A binder for this site has to solve several chemical problems at once. The surface combines a helix, where leucines and an isoleucine lie among charged residues, with neighbouring strands and a short tail. Nonpolar side chains favor burial, while polar groups need partners to replace the water they give up. The target is the large ribosomal subunit protein mL53 from Chytridiomycetes, and the binder is an antibody Fv. Every structure and outcome discussed here comes from computation, and none has been measured.

Target sequence: MLKYLDKIVVNFAPLSPKSRSARAFMQQLITDGNRVSNPKCNVVINMSDAVPKPFVEAFYTNKATLKLDTETLTAAEIAKDVNRLSKRLQLEEDIAQSG

Starting antibody: VH: QVQLVQSGAEVKKPGSSVKVSCKASGYKGTLFFIHWVRQAPGQGLEWIGYIVHKLGLIEYNQKFKDKATITADESTNTAYMELSSLRSEDTAVYYCARILVTSDYWGQGTLVTVSS VL: DIQMTQSPSTLSASVGDRVTITCSASSSVLALHWYQQKPGKAPKLLIYTTFNLESGVPARFSGSGSGTEFTLTISSLQPDDFATYYCHQGLYPPWTFGQGTKVEVK

Predicted starting complex, target first:
Amino acid sequence: MLKYLDKIVVNFAPLSPKSRSARAFMQQLITDGNRVSNPKCNVVINMSDAVPKPFVEAFYTNKATLKLDTETLTAAEIAKDVNRLSKRLQLEEDIAQSG
Amino acid sequence: QVQLVQSGAEVKKPGSSVKVSCKASGYKGTLFFIHWVRQAPGQGLEWIGYIVHKLGLIEYNQKFKDKATITADESTNTAYMELSSLRSEDTAVYYCARILVTSDYWGQGTLVTVSS
Amino acid sequence: DIQMTQSPSTLSASVGDRVTITCSASSSVLALHWYQQKPGKAPKLLIYTTFNLESGVPARFSGSGSGTEFTLTISSLQPDDFATYYCHQGLYPPWTFGQGTKVEVK
């Protein structure tokens, strides 16, 4: 998941029921397996009651960015969405290396 | 520095076919991710498909899968798109492009006119 | 297929005006790109991944939005900005474009 990320920010209000999937996604991000895959990726967790809607921001190595409103997504759907752009960047890397 | 140069305008009769070329120059690997996009007169842009020749990957918009055939010749650094069974509604400017997430390079466009 | 619907279809504006163009997607998209096209020319990328200016694009252009609703804003319209603008999504095949918004002299 983290290979093509420079930074990923998870933003949520910790006690809000709207934040369930963002919190679950955060727990997935901090596993040893994800950390080893790219130890240079800056993982930022913003827990604040001032966050009205939970969201994830992904900052990719090619300067592309995504912002995901996570209220209606599962943790698996959040991961799938972040990986969709990572898979596109893998394709672009494969193309560059084949030339 | 990157250039995609397309073949010239074509005038065709209904029922015939046309093959548009797109030659890449000044950039290694440019052929390996070539998209085709069309624009009918006064209309918006439609994605037709792409090719990554060295990886054997070709993907078509379902709308065009029976209309367009995308190929490439790595030795000449040239991509091709063939349109079959031409109809008047196929009249459009056809672009080849290398579209990356953070950058793009477009050919000059090829006008294909289909009229009796 | 994800339909991209732009509003307005045509916009008349004067130099110096703040111009806002909206793009609505029929289902949620992760990232939206904005293109500028002048007559007889190929489209030119202005904004990639919703927020990011392409190299050489003036700071008066900006993008915002998420999910299904996105905007392109020109803070102070310049003579070079009269053109047609397209939104585009390229992560969900088939890749689709908005129908375009023509920005013309008032």
């Amino acid at each position: 998941m983290l290979k093509y990320l420079d930074k990923i920010v998870v933003n949520f209000a910790p006690l809000s029921p709207k934040s369930r999937s963002a919190r679950a996604f955060m727990q997935q991000l901090i596993t040893d397996g994800n950390r080893v895959s790219n130890p240079k990726c800056n993982v930022v967790i913003n827990m604040s009651d001032a966050v009205p809607k939970p969201f994830v921001e992904a900052f990719y190595t090619n300067k592309a960015t995504l912002k995901l409103d996570t209220e209606t997504l599962t943790a698996a759907e959040i991961a799938k969405d972040v990986n969709r752009l990572s898979k596109r960047l893998q394709l672009e890397e494969d193309i560059a290396q084949s030339g | 520095q990157v250039q995609l140069v397309q073949s010239g305008a074509e005038v065709k009769k209904p029922g015939s076919s046309v093959k548009v070329s797109c030659k890449a120059s000044g950039y290694k690997g440019t052929l390996f991710f070539i998209h085709w996009v069309r624009q009918a007169p006064g209309q918006g842009l439609e994605w037709i498909g792409y090719i990554v020749h060295k990886l054997g990957l070709i993907e078509y918009n379902q709308k065009f899968k029976d209309k367009a055939t995308i190929t490439a010749d790595e030795s000449t650094n040239t991509a091709y798109m063939e349109l079959s069974s031409l109809r008047s509604e196929d009249t459009a400017v056809y672009y080849c492009a290398r579209i990356l997430v953070t950058s793009d390079y477009w050919g000059q466009g090829t006008l294909v006119t289909v009229s009796s | 297929d994800i339909q991209m619907t732009q509003s307005p279809s045509t916009l008349s504006a004067s130099v110096g005006d703040r111009v806002t163009i909206t793009c609505s997607a029929s289902s949620s998209v992760l990232a939206l790109h904005w293109y500028q096209q002048k007559p007889g020319k190929a489209p030119k990328l202005l904004i990639y991944t919703t927020f990011n200016l392409e190299s050489g694009v003036p700071a008066r252009f900006s993008g915002s939005g998420s999910g299904t609703e996105f905007t392109l804003t020109i803070s102070s319209l310049q003579p070079d900005d009269f053109a047609t603008y397209y939104c585009h999504q390229g992560l969900y095949p088939p890749w689709t474009f908005g129908q375009g918004t023509k920005v013309e002299v008032k």

Numbering is sequential along each chain. Antibody residues carry the label heavy or light, and unlabelled residues belong to the target. Each variant is built on and compared with the reference, the best design so far.

In the starting model, heavy Phe33 and heavy Val52 rest against Ile95, and heavy Val101 lies across Leu85, Arg88 and Leu89. Light Leu30 bridges the helix and a strand, while light CDR-L2 runs along Ala64 to Lys67.

With light p.Asn52Leu, predicted affinity falls. The asparagine, in CDR-L2, hydrogen-bonds to Thr65, which a leucine side chain cannot do. The variant's binding position is uncertain in the model, so blaming the missing bond is only an inference. The reference stays.

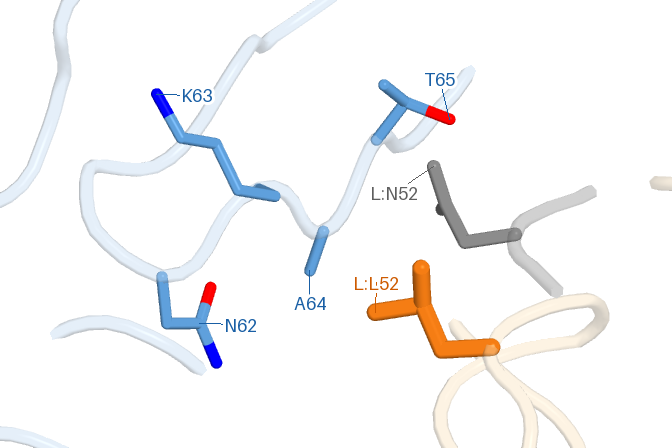
Light p.Asn52Leu near Asn62, Lys63, Ala64 and Thr65, with the old side chain gray, the new one orange and target residues blue. Here and below, any dashes link polar atoms that lie close in one sampled model; the text goes by what most predictions agree on, which may be fewer bonds.

Heavy p.Gly29Lys leaves predicted affinity about level. Neither residue makes lasting contact with the target from this CDR-H1 position. Heavy Lys54 loses its hydrogen bond to the Ser98 backbone, at little apparent cost. Glycine is retained.

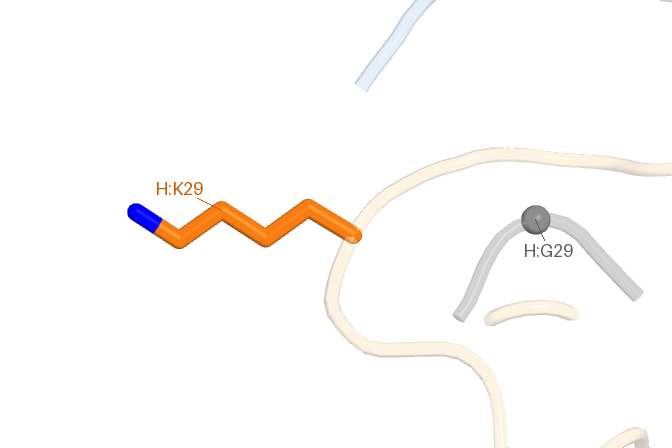
Heavy p.Gly29Lys, with the old binder laid onto the new pose and no target residue close enough to draw.

The variant heavy p.Leu31Lys is expected to be a stronger binder. The leucine, also in CDR-H1, has no stable target partner, whereas lysine lies against Ala96 and hydrogen-bonds to its backbone. A long, flexible donor plausibly suits a helix end, where carbonyls are left exposed. Bonds from heavy Lys54 to Ser98 and from light Leu91 to Arg84 disappear, but this variant becomes the reference.

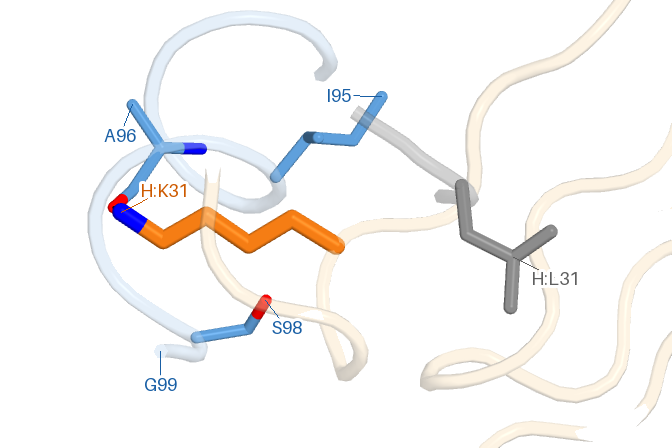
Heavy p.Leu31Lys beside Ile95, Ala96, Ser98 and Gly99, with the old binder laid onto the new pose.

Predicted affinity falls sharply with heavy p.Thr102Tyr + light p.Tyr48Arg. In the reference, heavy Thr102 in CDR-H3 touches Asn62 and Ala64, and the framework residue light Tyr48 also meets Ala64. The model cannot place the variant reliably. Extra bulk and a new charge around a small alanine could both be disruptive, but their effects cannot be separated, and both swaps are dropped.

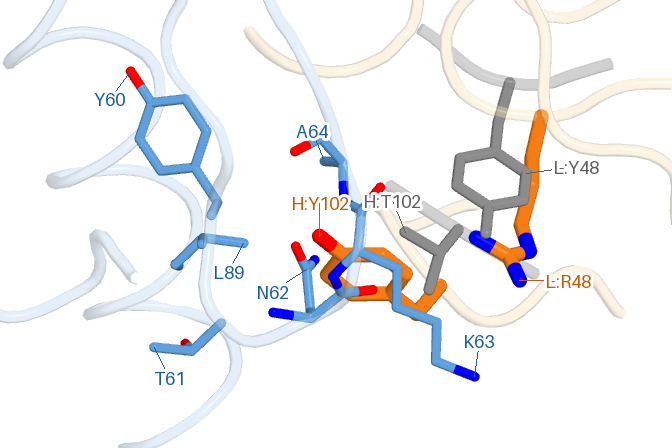
Heavy p.Thr102Tyr + light p.Tyr48Arg near Asn62, Lys63, Ala64 and Leu89, with the variant laid onto the earlier pose.

For heavy p.Thr30Gly, predicted affinity rises. Threonine only grazes Ser98 and Gly99, and glycine just brushes Ile95 to Gln97. The informative change is next door: heavy Lys31 moves off Ala96 to lie against Ile95 and gains a bond to the Gln97 backbone. Glycine may let CDR-H1 bend into a better position for that lysine. Although heavy Val101 loses Leu89, the swap is carried forward.

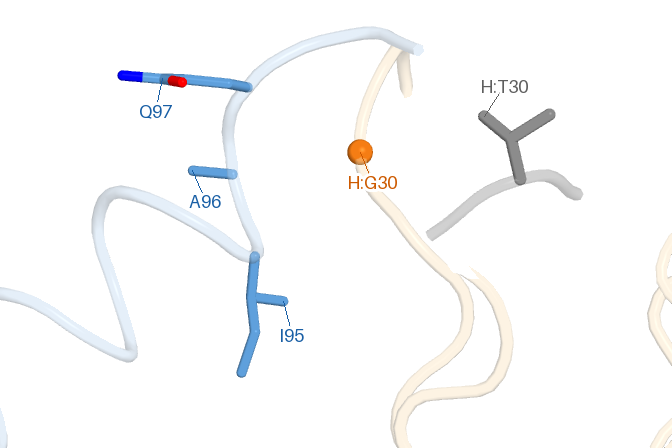
Heavy p.Thr30Gly beside Ile95, Ala96 and Gln97, with the old binder laid onto the new pose.

Light p.Gly90Asp is expected to make a much weaker binder. Glycine in CDR-L3 has only slight contact with Arg88 here, and aspartate forms a salt bridge with it. Meanwhile heavy Val101 loses Leu85, heavy Thr102 loses Ala64, and light Thr49 loses its bond to the Thr65 backbone. Making room for the charge pair seems to cost more than it returns, so the reference is unchanged.

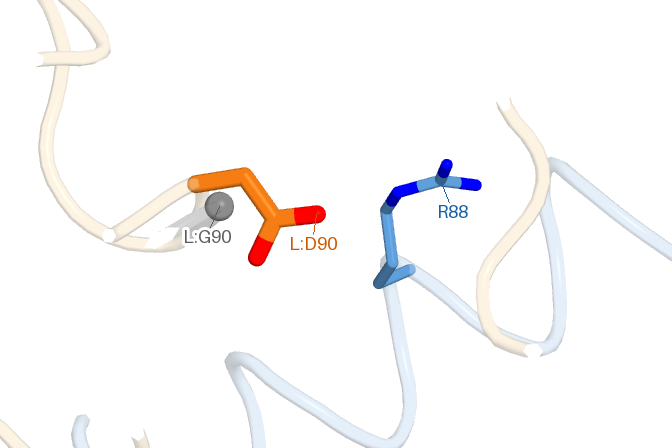
Light p.Gly90Asp and the target's Arg88.

Combining heavy p.Gly30Thr + light p.Ala31Leu + light p.Asn52Leu lowers predicted affinity. The restored threonine meets Ala96. Light Leu31 in CDR-L1 reaches Leu85 and Arg88, where alanine only skimmed Leu66, and light Leu52 trades the Thr65 bond for a glancing contact with Asn62. The antibody shifts on the target, and heavy Val101 loses Leu85 and Arg88. New contacts thus come at the expense of old ones. No single swap can be blamed, and none is kept.

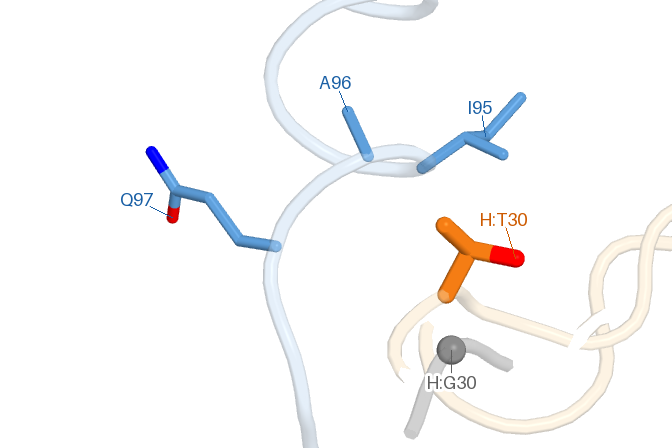
Heavy p.Gly30Thr near Ile95, Ala96 and Gln97, with the old binder laid onto the new pose.

Heavy p.Ile34Ala + light p.Tyr92Phe raises predicted affinity. Heavy position 34 in CDR-H1 has no persistent target contact with either residue, and the ring at light position 92 in CDR-L3 lies against Arg84 with or without its hydroxyl. These contacts do not explain the gain or show which swap supplies it. Both enter the reference.

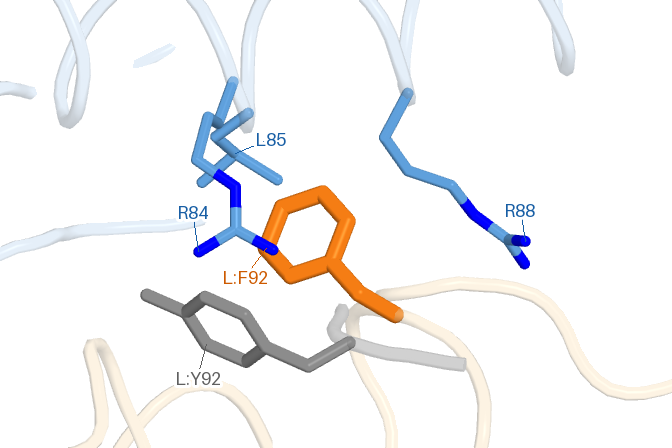
Light p.Tyr92Phe beside Arg84, Leu85 and Arg88.

A large fall in predicted affinity follows heavy p.Val101Leu + light p.Asn52Leu + light p.Glu54Lys. Heavy Leu101 in CDR-H3 keeps the contacts with Arg88 and Glu92 but misses Leu85. Light Leu52 gives up the Thr65 bond to sit against Lys63 and Ala64, while light position 54 in CDR-L2 stays out of contact. Backbone bonds from heavy Gly29 to Ser98 and from heavy Ile99 to Arg88 also vanish. This variant alone cannot apportion the loss, and it is set aside.

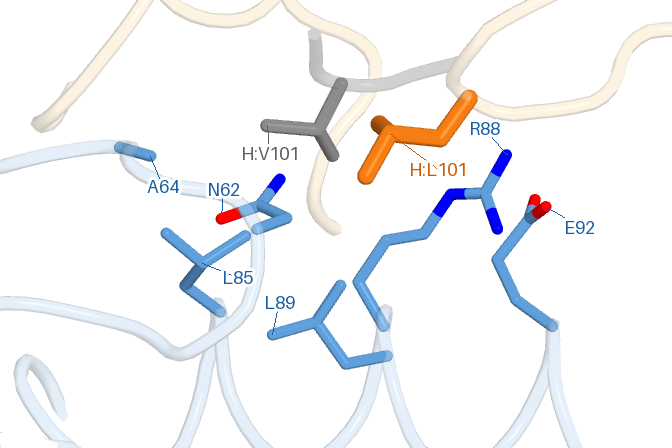
Heavy p.Val101Leu among Ala64, Leu85, Arg88, Leu89 and Glu92.

On the current reference, light p.Gly90Asp gives a weaker predicted binder. Glycine has no consistent target contact in this model, and aspartate again pairs with Arg88. Heavy Ile99 loses its backbone bond to that same arginine, and heavy Gly29 lets go of Ser98. A salt bridge must pay for stripping water from both charges, and this one apparently unsettles other contacts too. Glycine stays.

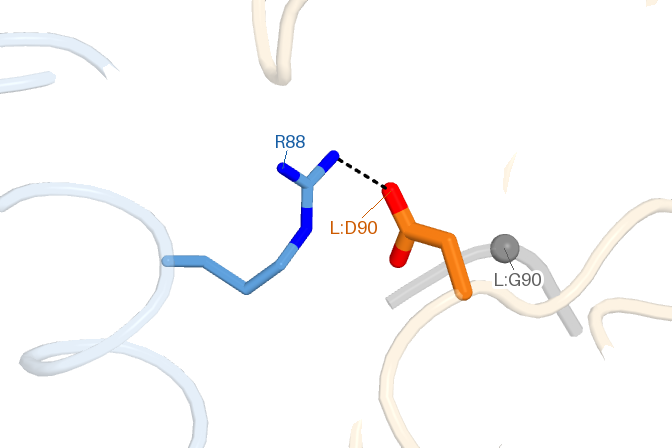
Light p.Gly90Asp shown with Arg88.

Light p.Asn52Leu on its own makes predicted affinity fall steeply. Leucine again settles against Lys63 and Ala64 in place of the hydrogen bond to Thr65, with no notable losses elsewhere. Nonpolar contact appears to be a poor substitute for that bond, and this swap could suffice to explain the preceding triple variant. It is not adopted.

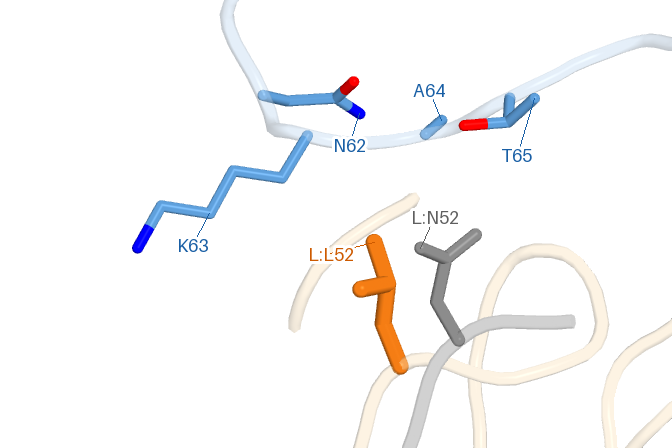
Light p.Asn52Leu beside Asn62, Lys63, Ala64 and Thr65.

With light p.Asn52Tyr, the antibody is expected to be a far weaker binder. Tyrosine leans on Thr65 instead of bonding to it, and finds a hydrogen-bond partner in Glu57. Heavy Thr102 loses Asn62, light Thr49 loses Ala64, and light Ser66 loses its bond to Asp69. Hydrogen bonding as such is evidently not enough: asparagine's short reach to Thr65 probably matters, and it remains in the reference.

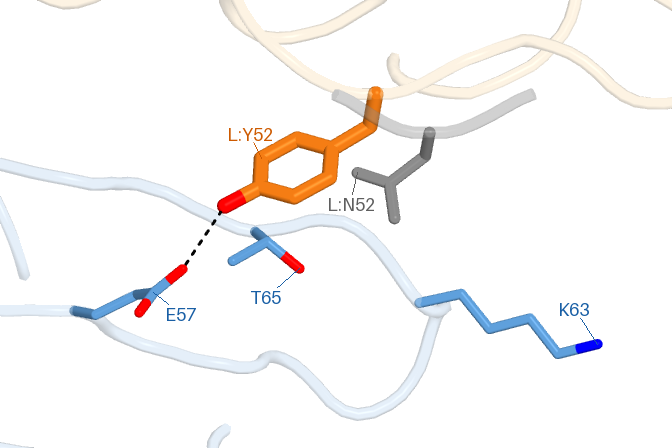
Light p.Asn52Tyr with Glu57, Lys63 and Thr65.

Predicted affinity falls when heavy p.Gly29Lys is made in the present reference. The glycine backbone now hydrogen-bonds to Ser98, while lysine makes no lasting contact. Heavy Lys31 retreats from Asp94 and Ile95 to Ala96. The same swap was neutral when heavy Gly29 had no partner, which suggests that its cost depends on how the loop is arranged. It is discarded.

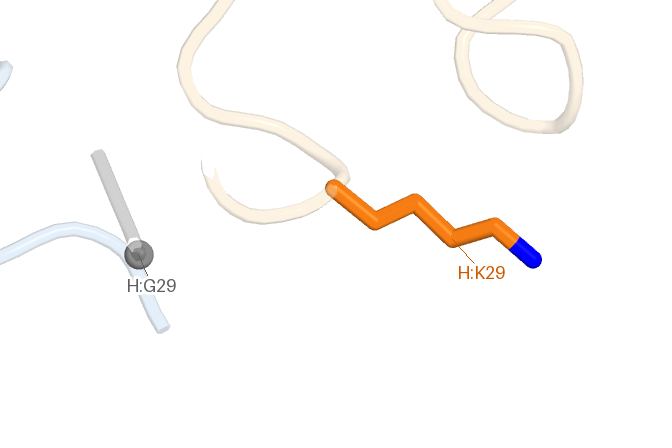
Heavy p.Gly29Lys, with the old binder laid onto the new pose and no target residue near enough to show.

Heavy p.Gly30Ala yields a design expected to be a weaker binder. Glycine skims Ile95 to Ser98, and alanine grazes only Ser98. Heavy Gly29 loses its bonds to Ser98, and heavy Lys31 loses its backbone bond with Ile95 while gaining contact with Ser98. As with threonine, even a small side chain seems to hinder the loop's preferred shape. The reference keeps glycine.

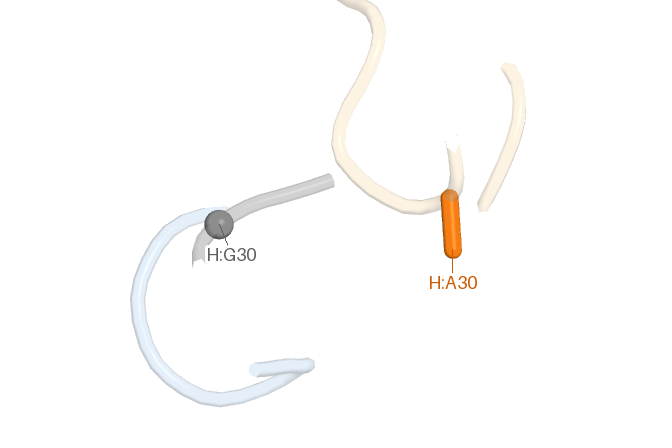
Heavy p.Gly30Ala, with the old binder laid onto the new pose and no target residue within drawing range.

Under heavy p.Leu57Ile + heavy p.Val101Leu + light p.Trp95Pro, predicted affinity rises. Heavy position 57 in CDR-H2 brushes Leu91 either way, and proline removes a faint contact between light Trp95 in CDR-L3 and Arg88. Heavy Leu101 now spans Ala64, Leu85 and Arg88, keeping the backbone bond to Glu92. Light Leu30 gains Leu85, and light Leu91 engages Arg84 and Arg88. Closer packing around the helix may outweigh the lost bonds from heavy Gly29 to Ser98 and heavy Ile99 to Arg88. No swap earns individual credit, and all three join the reference.

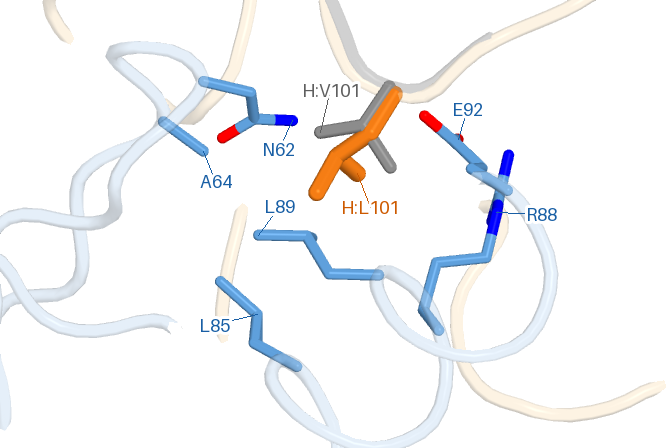
Heavy p.Val101Leu surrounded by Asn62, Ala64, Leu85, Arg88 and Glu92.

In this new background, light p.Asn52Leu brings a large drop in predicted affinity. The Thr65 bond gives way to contact with Lys63. Heavy Leu101 gains Leu89 but loses Ala64, and heavy Thr102 loses both Asn62 and Ala64. The asparagine may help hold both antibody chains against this strand, and it is retained.

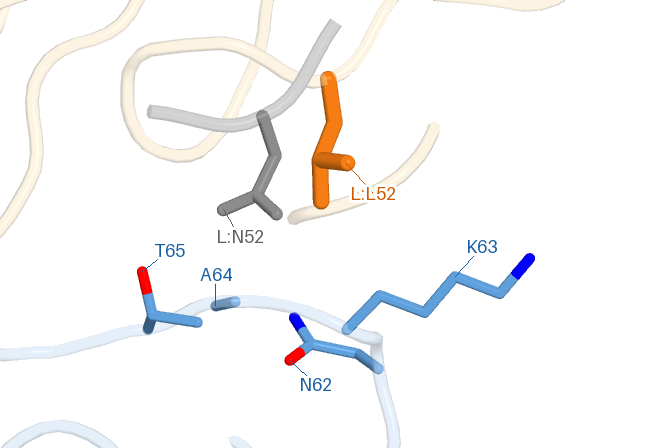
Light p.Asn52Leu next to Asn62, Lys63, Ala64 and Thr65.

Predicted affinity is essentially unchanged by light p.Leu32Val. Neither side chain at this CDR-L1 position stays in touch with the target, and nearby light Leu30 loses Leu85 without evident penalty. The swap is not carried forward.

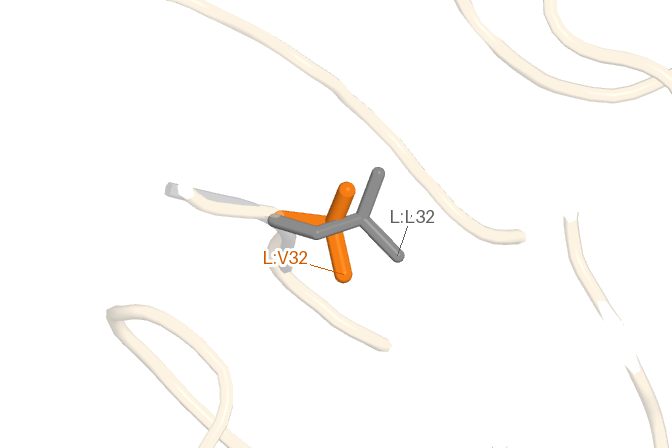
Light p.Leu32Val, with no target residue close enough to draw.

The best design overall therefore carries heavy p.Thr30Gly + p.Leu31Lys + p.Ile34Ala + p.Leu57Ile + p.Val101Leu, together with light p.Tyr92Phe + p.Trp95Pro. It is expected to be a far stronger binder than the start, and its interface is modelled with confidence.

Final antibody: VH: QVQLVQSGAEVKKPGSSVKVSCKASGYKGGKFFAHWVRQAPGQGLEWIGYIVHKLGIIEYNQKFKDKATITADESTNTAYMELSSLRSEDTAVYYCARILLTSDYWGQGTLVTVSS VL: DIQMTQSPSTLSASVGDRVTITCSASSSVLALHWYQQKPGKAPKLLIYTTFNLESGVPARFSGSGSGTEFTLTISSLQPDDFATYYCHQGLFPPPTFGQGTKVEVK

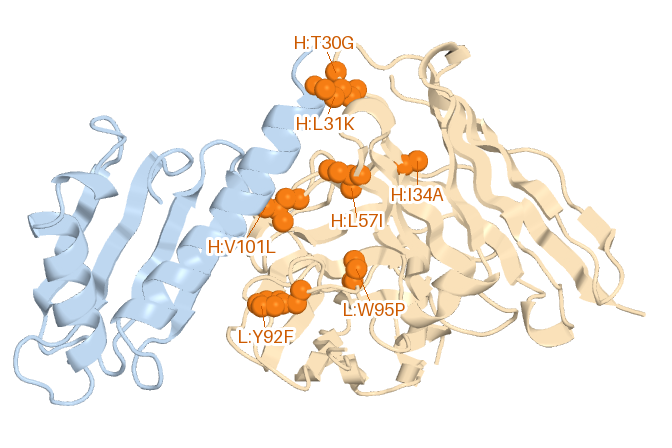
The whole final complex, with the target pale blue, the binder pale orange and side chains that differ from the start as orange spheres.

At the end of the target's helix, the predictions favor lysine at heavy position 31, bonding to the backbone from Asp94 to Gln97, with glycines at heavy positions 29 and 30. Heavy Phe33 and heavy Val52 give Ile95 nonpolar cover. Along the helix, they favor hydrophobic side chains, namely heavy Leu101 and light Leu30, Leu91 and Phe92, against Leu85 and the stems of Arg84 and Arg88. Those arginines and Glu92 take hydrogen bonds from the antibody backbone.

On the strand side, the models favor small polar residues: light Asn52 and light Thr49 at Thr65, light Ser66 at Asp69, and heavy Thr102 by Asn62 and Ala64. They disfavor leucine or tyrosine at light position 52, aspartate at light position 90 despite its salt bridge, alanine or threonine at heavy position 30, and the pairing of heavy Tyr102 with light Arg48.